Side-chain changes in a minibinder against a Pseudomonas chagasin domain protein

The target is the proteinase inhibitor I42 chagasin domain-containing protein from Pseudomonas, or possibly one domain of it.

Target sequence: MNVQVKALAPPRLREAIEHNGEFTLYVHNLVDPAHGEVQSYPNVSKGDKITFKVSTSTGNEYSWELAVGSPADAPFVFEIPKKIFAEKLVPGATAKLSYSVQTSSGNTAESPDLRVYLKH

Starting binder sequence: MKLKDFKKIKFIDIDYYNLRLENYSKDYYPYLRLYFGGKYVVVQILQQDKKTGEKKPLLQGFFKKKPNESKKTALKKAVKEAEKALKEVLKKQ

Modelled complex:
């Protein structure tokens, strides 16, 4: 089958709780670190690069690149320091999570965002 | 490097097999982690910041465990793959 890099799934945040399609992270309950997950995508190949990004409504940023080794039908995991969510936390704060893939052949694609509501 | 060099650490319900390397960089430790995830041994090469202790992934690969293969045998194979992956990561650094 063809490569589906442009139709990437949104990332997941392991510690976020889903209710009615909305995701919430209870930051005080979080054991450092949080775990961002990227689902294996069609035609994932050794040498692909995945860049995971987090930005919060209060200005915190995380960005890190991971190289794909021997791929499998299993998620890639990024450890996100708790401080990314905890610093400058105010009522109503949110985080946006996303990733991009650069294939070993040089093609790129970006995931949809995951919005996570941040609570104490 | 050999499986006996890895320290087994239990994290919640997962056994991690960890090896932290010394004397590679002023600012960070290369850090290897192996664990079972479903039918796979997960091999992670990470970078641990010496000041903060924060770990960031550099490479992640997956190696299937055969159904009748012992965990020890699977881990020994994963150590070999981790060593190979580490060399590749360090060559690019």
């Amino acid at each position: 089958m063809n490569v589906q890099v442009k139709a990437l799934a949104p990332p997941r945040l392991r510690e976020a709780i889903e209710h009615n399609g909305e995701f919430t992270l209870y930051v005080h309950n979080l054991v450092d670190p949080a775990h961002g997950e990227v689902q294996s995508y069609p035609n994932v190949s050794k040498g692909d690069k995945i860049t995971f990004k987090v930005s919060t409504s209060t200005g915190n940023e995380y960005s890190w690149e991971l190289a794909v080794g021997s791929p499998a039908d299993a998620p890639f995991v990024f450890e996100i320091p708790k401080k990314i969510f905890a610093e400058k936390l105010v009522p109503g704060a949110t985080a946006k999570l996303s990733y991009s893939v650069q294939t070993s052949s040089g093609n790129t694609a970006e995931s949809p965002d995951l919005r996570v509501y941040l609570k104490h | 490097m050999k499986l006996k060099d890895f320290k087994k650490i239990k994290f919640i319900d997962i056994d991690y097999y960890n090896l932290r390397l010394e004397n590679y960089s002023k600012d960070y430790y290369p850090y290897l982690r192996l664990y079972f995830g479903g039918k796979y041994v997960v091999v992670q090469i990470l970078q641990q910041d010496k000041k903060t202790g924060e770990k960031k992934p550099l490479l992640q690969g997956f190696f299937k465990k055969k159904p009748n293969e012992s965990k020890k045998t699977a881990l020994k194979k994963a150590v070999k793959e981790a060593e190979k992956a580490l060399k590749e990561v360090l060559k690019k650094q």

All structures and effects are computed rather than measured, with each outcome drawn from a comparison of predicted interfaces.

The starting binder serves as the first template, the design on which changes are made and against which they are judged. The first variant carries L58Y in strand 5, where the leucine forms a backbone hydrogen bond with target A67. Predicted affinity is much lower, and the binder cannot be placed reliably on the target. Tyrosine could form the same backbone bond, so the difficulty probably lies in accommodating its ring.

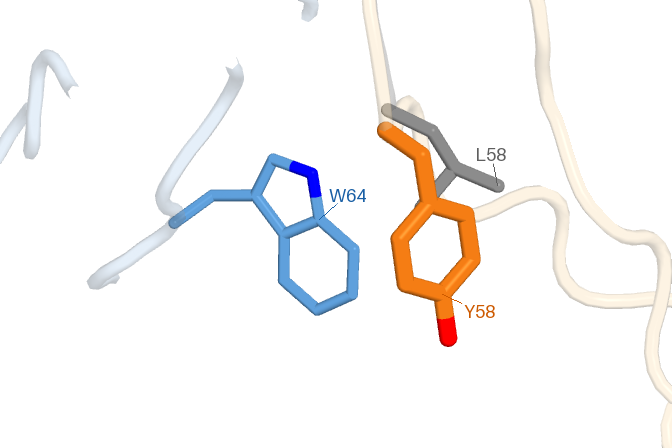
L58Y is shown near target W64, with the old side chain in gray, the new one in orange and the target in blue. Only one of the repeated predictions is pictured each time, with dashes for its possible hydrogen bonds; a bond that most other predictions lack is treated as absent in the text.

Farther along strand 5, F62Y adds a hydroxyl to a residue that pairs with the backbone of target S70 and rests against P71, A72, A74 and F76. The calculation strongly disfavors this variant and yields no dependable binding geometry. This largely nonpolar patch may have no room for a longer ring with a polar tip.

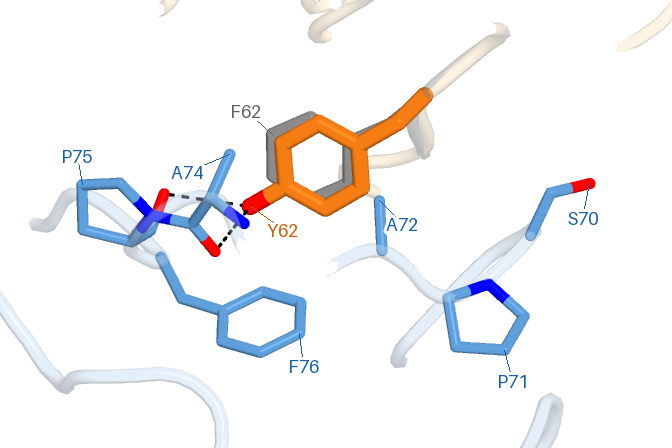
F62Y is shown with target S70, P71, A72, A74, P75 and F76.

K56R exchanges one positive side chain for another at a binder position that lies against target W64. Predicted affinity is essentially unchanged, and the template keeps its lysine. Arginine contacts the same tryptophan, which suggests that either long side chain can cover the indole.

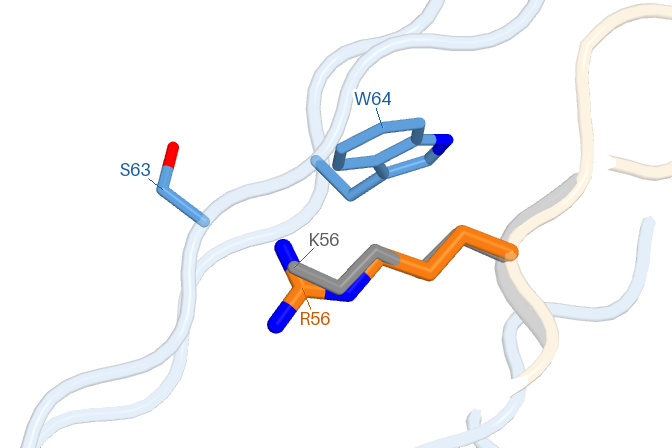
K56R is shown beside target S63 and W64.

In binder strand 4, L46T replaces a leucine that only grazes target E79. The modelled interface deteriorates, and the placement of the binder becomes uncertain. So marginal a contact does not explain the loss, although the leucine may help support the binder's own sheet.

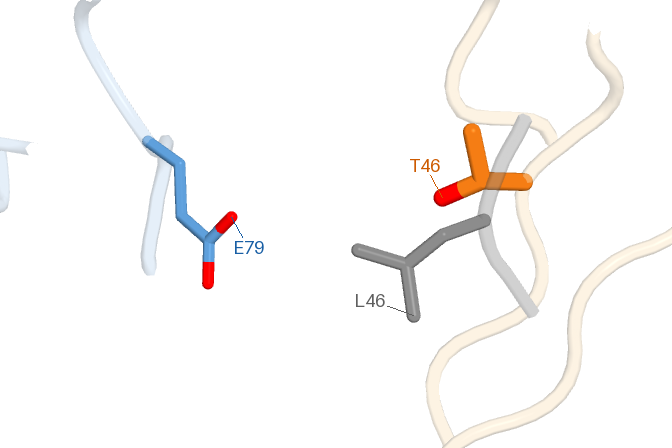
L46T is shown near target E79.

Q60Y alters a strand 5 glutamine that touches target L66 and F76, pairs with the backbone at A67 and G69, and hydrogen bonds to the backbone of V77. The change is predicted to destabilize the complex severely. No reliable arrangement emerges, plausibly because a rigid ring can neither fit the space of the slender amide nor reproduce its bonding.

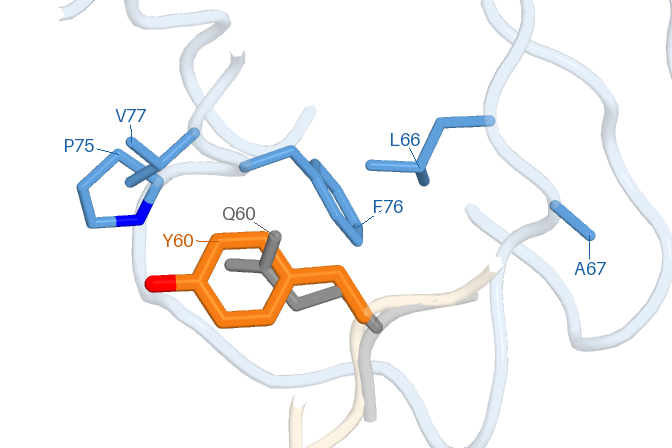
Q60Y is overlaid on the template's pose, with target L66, A67, P75, F76 and V77.

The next variant, Q44V, shortens a strand 4 side chain that lightly brushes target V77. Its predicted affinity is lower. Valine makes no consistent contact with the target, and a new hydrogen bond from binder Y40 to target D73 does not compensate. The reach or polarity of glutamine may be useful here.

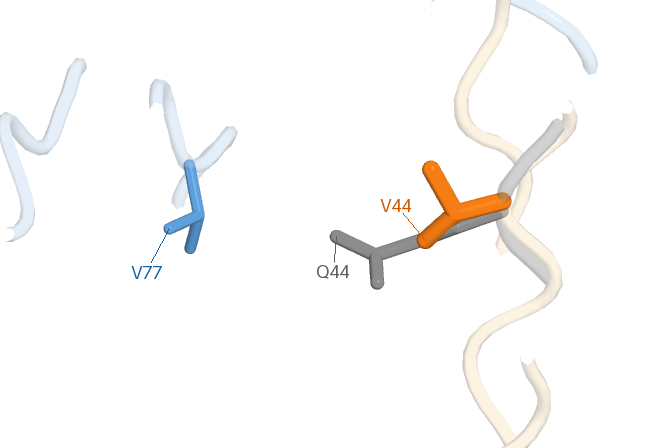
Q44V is shown near target V77.

Binder R33, in strand 3, forms a salt bridge with target E79, and R33K preserves its charge. The calculation disfavors the change, leaving the starting binder as the template. Lysine still forms the bridge, so any advantage of arginine probably comes from its broad guanidinium group, which is well shaped to engage a carboxylate.

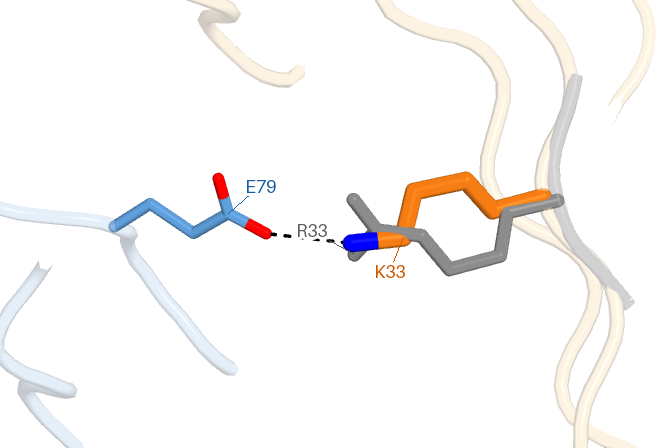
R33K is shown with target E79.

E54D/F62T shortens two strand 5 residues, the glutamate that touches target P81 and the phenylalanine that covers target P71, A72, A74 and F76. The modelled interface improves, and this variant becomes the template. D54 retains the P81 contact, though it lies near the like charge of target D32. T62 keeps the backbone bond to target S70 and the contact with A72, while binder Y40 now leans on target D73. A smaller residue at 62 may let this target loop settle differently, but the gain cannot be assigned to either change alone.

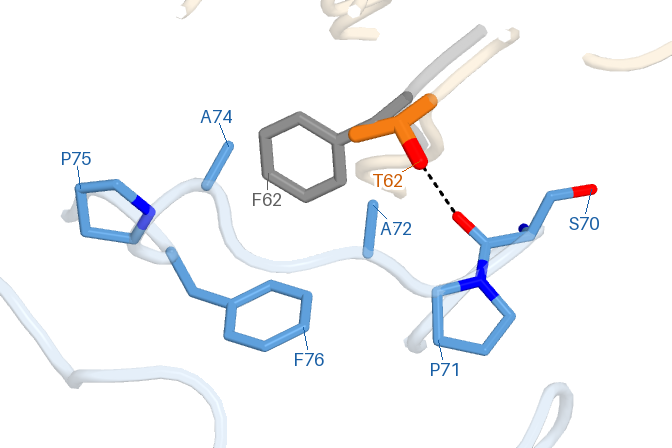
F62T is shown with target S70, P71, A72, A74, P75 and F76.

Q47R places a positive charge in strand 4, where the template's glutamine lies against target W64. Predicted affinity falls sharply. Arginine still touches the tryptophan, so the contacts leave the result unexplained. Added charge in an already lysine-rich binder is one possible cause.

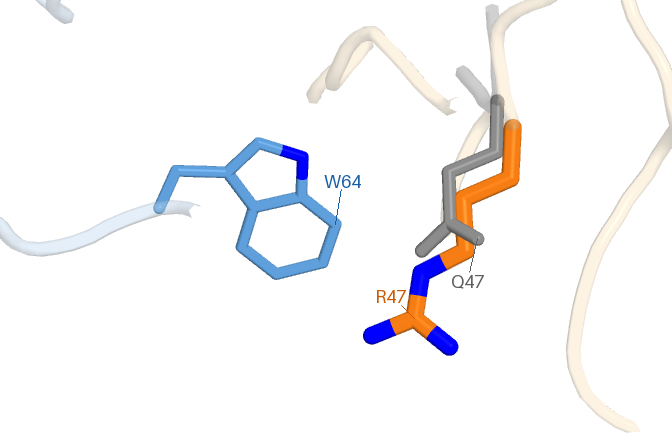
Q47R is shown beside target W64.

In Q44W/L59W, tryptophans replace the glutamine that skims target V77 and the leucine that sits over target G69. The pair is strongly disfavored by the calculation. Each ring contacts its predecessor's partner, but binder Q47 leaves target W64, and binder Y40 trades target D73 for A74. The added bulk appears to displace neighboring contacts, although the share of each change is unknown.

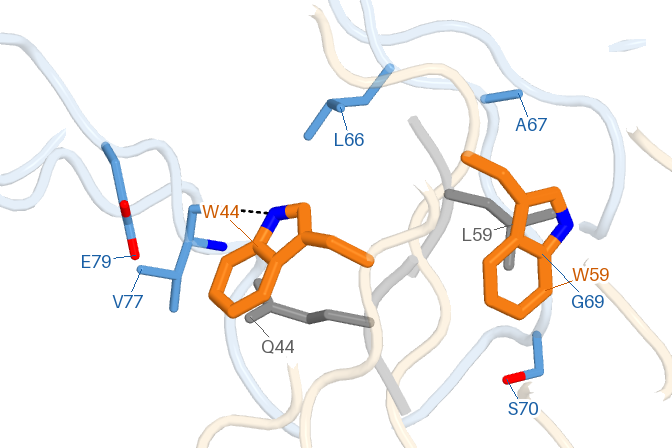
Q44W/L59W is shown with target L66, A67, G69, S70, V77 and E79.

I12K changes a binder loop residue that has no persistent contact with the target. Predicted affinity is much higher, and the change joins E54D/F62T in the template. The lysine forms a salt bridge with target E15, hydrogen bonds to the backbone of V31 and P33, and lies along V31 and H35. Binder F11 also settles against target V31 and P33, and binder Q44 bonds to the backbone of target V77. A long side chain with a charged tip seems to anchor an additional patch whose polar groups isoleucine cannot engage.

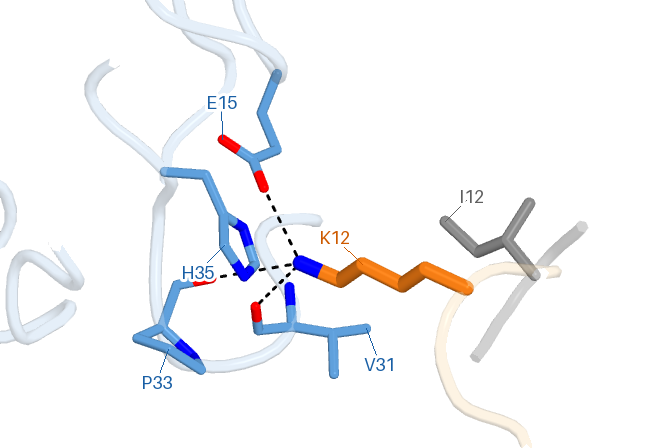
I12K is shown with target E15, V31, P33 and H35.

L58Y is next made on this template, where the leucine still pairs with the backbone of target A67. The modelled interface deteriorates markedly. Tyrosine keeps that pairing and reaches target W64, but binder Q47 loses its own contact with W64, and the bond from binder Q44 to target V77 disappears. The ring probably competes for occupied space, consistent with its effect on the starting binder.

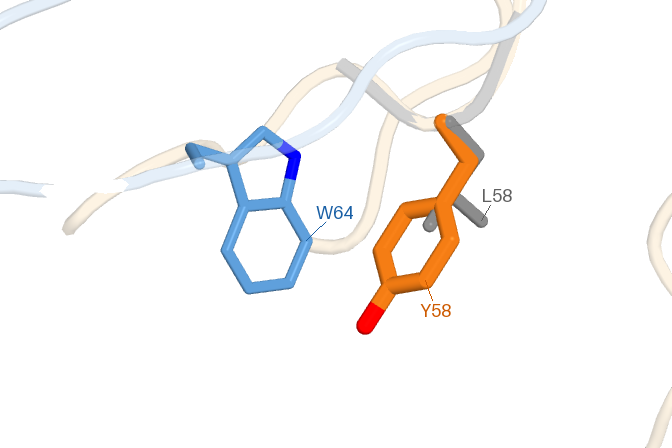
L58Y is shown beside target W64.

T62F restores the original phenylalanine in place of a threonine that now hydrogen bonds to the backbone of target S70 and A72 and touches A72. The calculation shows no clear preference, and T62 stays. The ring regains target P71, A74 and F76, and binder F63 meets target S70, while the threonine's side-chain bonding and the bond from binder Q44 to target V77 are lost. Nonpolar packing and hydrogen bonding appear to balance in this setting.

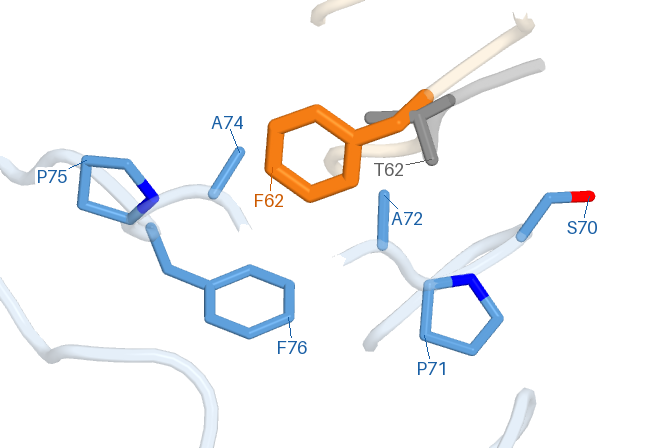
T62F is shown with target S70, P71, A72, A74, P75 and F76.

L59Y introduces an aromatic ring where the binder's leucine rests on target A67 and G69. A large destabilization of the complex is predicted. Tyrosine retains only the G69 contact, binder F11 separates from target V31 and P33, and binder K12 loses its salt bridge with target E15. As may also happen with tryptophan here, a bulky ring seems to shift the binder enough to disturb contacts elsewhere.

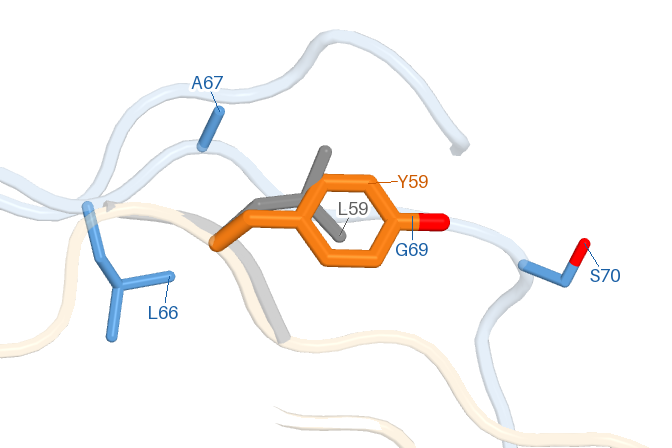
L59Y is shown with target L66, A67, G69 and S70.

V42F enlarges a strand 4 residue that scarcely reaches target A74. The change is favored by the calculation and is carried into the template. Phenylalanine lies against target A74 and P75, and binder Y40 gains a hydrogen bond to the backbone of target D73. The ring probably fills a nonpolar gap that valine is too short to span.

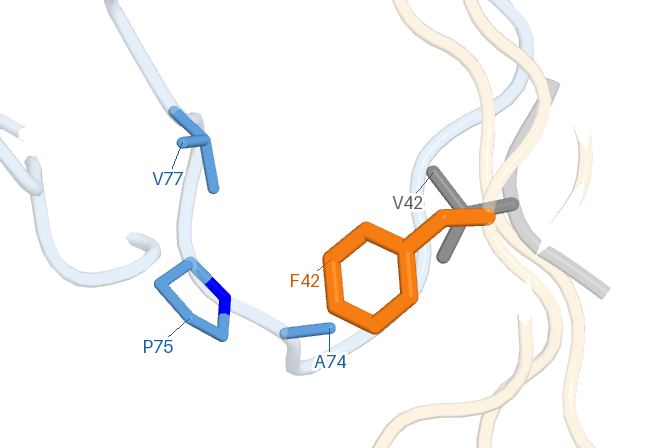
V42F is shown with target A74, P75 and V77.

In binder strand 1, F11I substitutes a branched aliphatic side chain for the ring that covers target V31 and P33. Predicted affinity is far lower. Isoleucine holds no lasting contact, and the adjacent K12 loses its salt bridge to target E15 along with its bond and packing at target V31. Binder F11 and K12 thus appear to work as a unit, each helping to position the other.

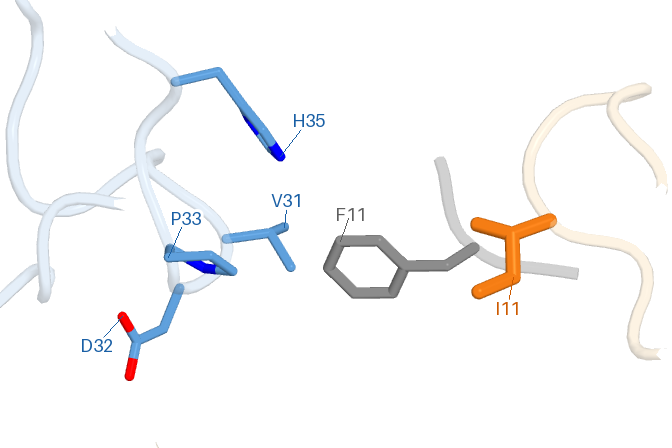
F11I is shown with target V31, D32, P33 and H35.

L58Y/T62F combines changes at the leucine paired with target A67 and at the threonine, which here bonds to the backbone of target S70 and A72 and touches A74. The modelled interface deteriorates greatly. Y58 reaches target W64, and F62 spreads over target P71, A72, A74, P75 and F76. Binder D54 is no longer close to target D32, but binder Q47 and F11 lose target W64 and V31, respectively. Crowding by either ring could be responsible.

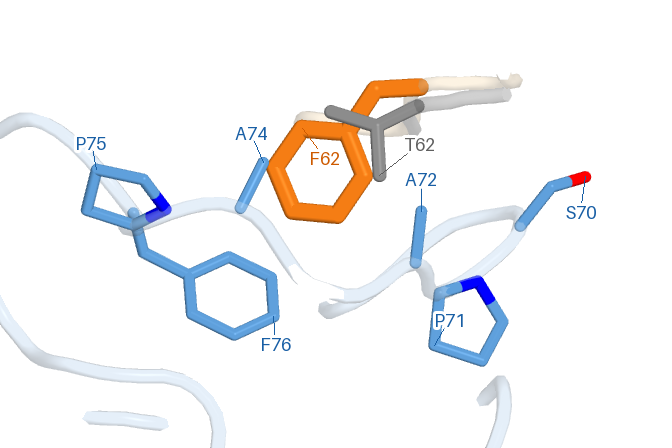
The T62F change of L58Y/T62F is shown with target S70, P71, A72, A74, P75 and F76.

T62F is then made alone on the F42 template, replacing the same threonine next to target S70, A72 and A74. It is predicted to destabilize the complex substantially. The ring contacts target P71, A72, A74 and F76 as before, but binder F42 loses target P75, and binder Y40 bonds to the side chain of target D73 instead of its backbone. Because the same change is neutral alongside V42, the two phenylalanines probably compete for one target loop.

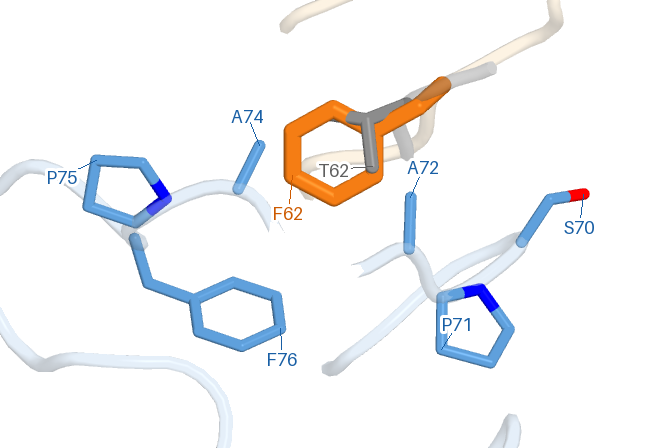
T62F alone is shown with target S70, P71, A72, A74, P75 and F76.

The best design overall is I12K/V42F/E54D/F62T, which has a confidently modelled interface and much higher predicted affinity than the starting binder.

Final binder sequence: MKLKDFKKIKFKDIDYYNLRLENYSKDYYPYLRLYFGGKYVFVQILQQDKKTGDKKPLLQGTFKKKPNESKKTALKKAVKEAEKALKEVLKKQ

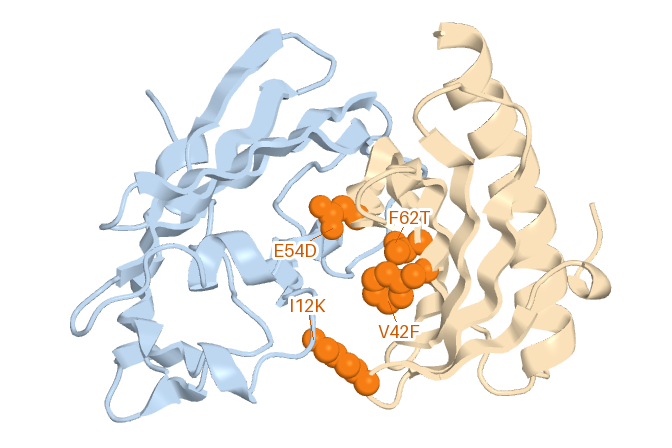
The final complex is shown with the target in pale blue, the binder in pale orange and the side chains that differ from the start as orange spheres.

The predictions favor a binder whose strand 5 pairs, through positions 58, 60 and 62, with the target backbone at A67, G69 and S70. Along this strand they favor leucines at 58 and 59, and a glutamine at 60 that bonds to the backbone of target P75 and V77. Binder P57, which is never varied, sits against target W64, L66 and F78. Binder Q47 and a long side chain at 56, either lysine or arginine, also cover target W64.

Around this core, the largest predicted gain comes from a lysine at binder position 12 that reaches target E15 and the backbone of V31 and P33, supported by phenylalanine at binder position 11. Arginine is preferred to lysine at binder position 33, opposite target E79. The target loop from S70 to P75 is best matched by phenylalanine at binder position 42 together with the small, polar threonine at 62. Aspartate at binder position 54 is retained, but its separate value is untested.

The calculation disfavors tyrosine at binder positions 58, 59, 60 and 62, tryptophans together at 44 and 59, and phenylalanines together at 42 and 62. It also disfavors F11I, Q44V, L46T and Q47R. Added bulk appears to help where it closes a gap and to hurt along the paired strand, where a new contact often costs existing ones.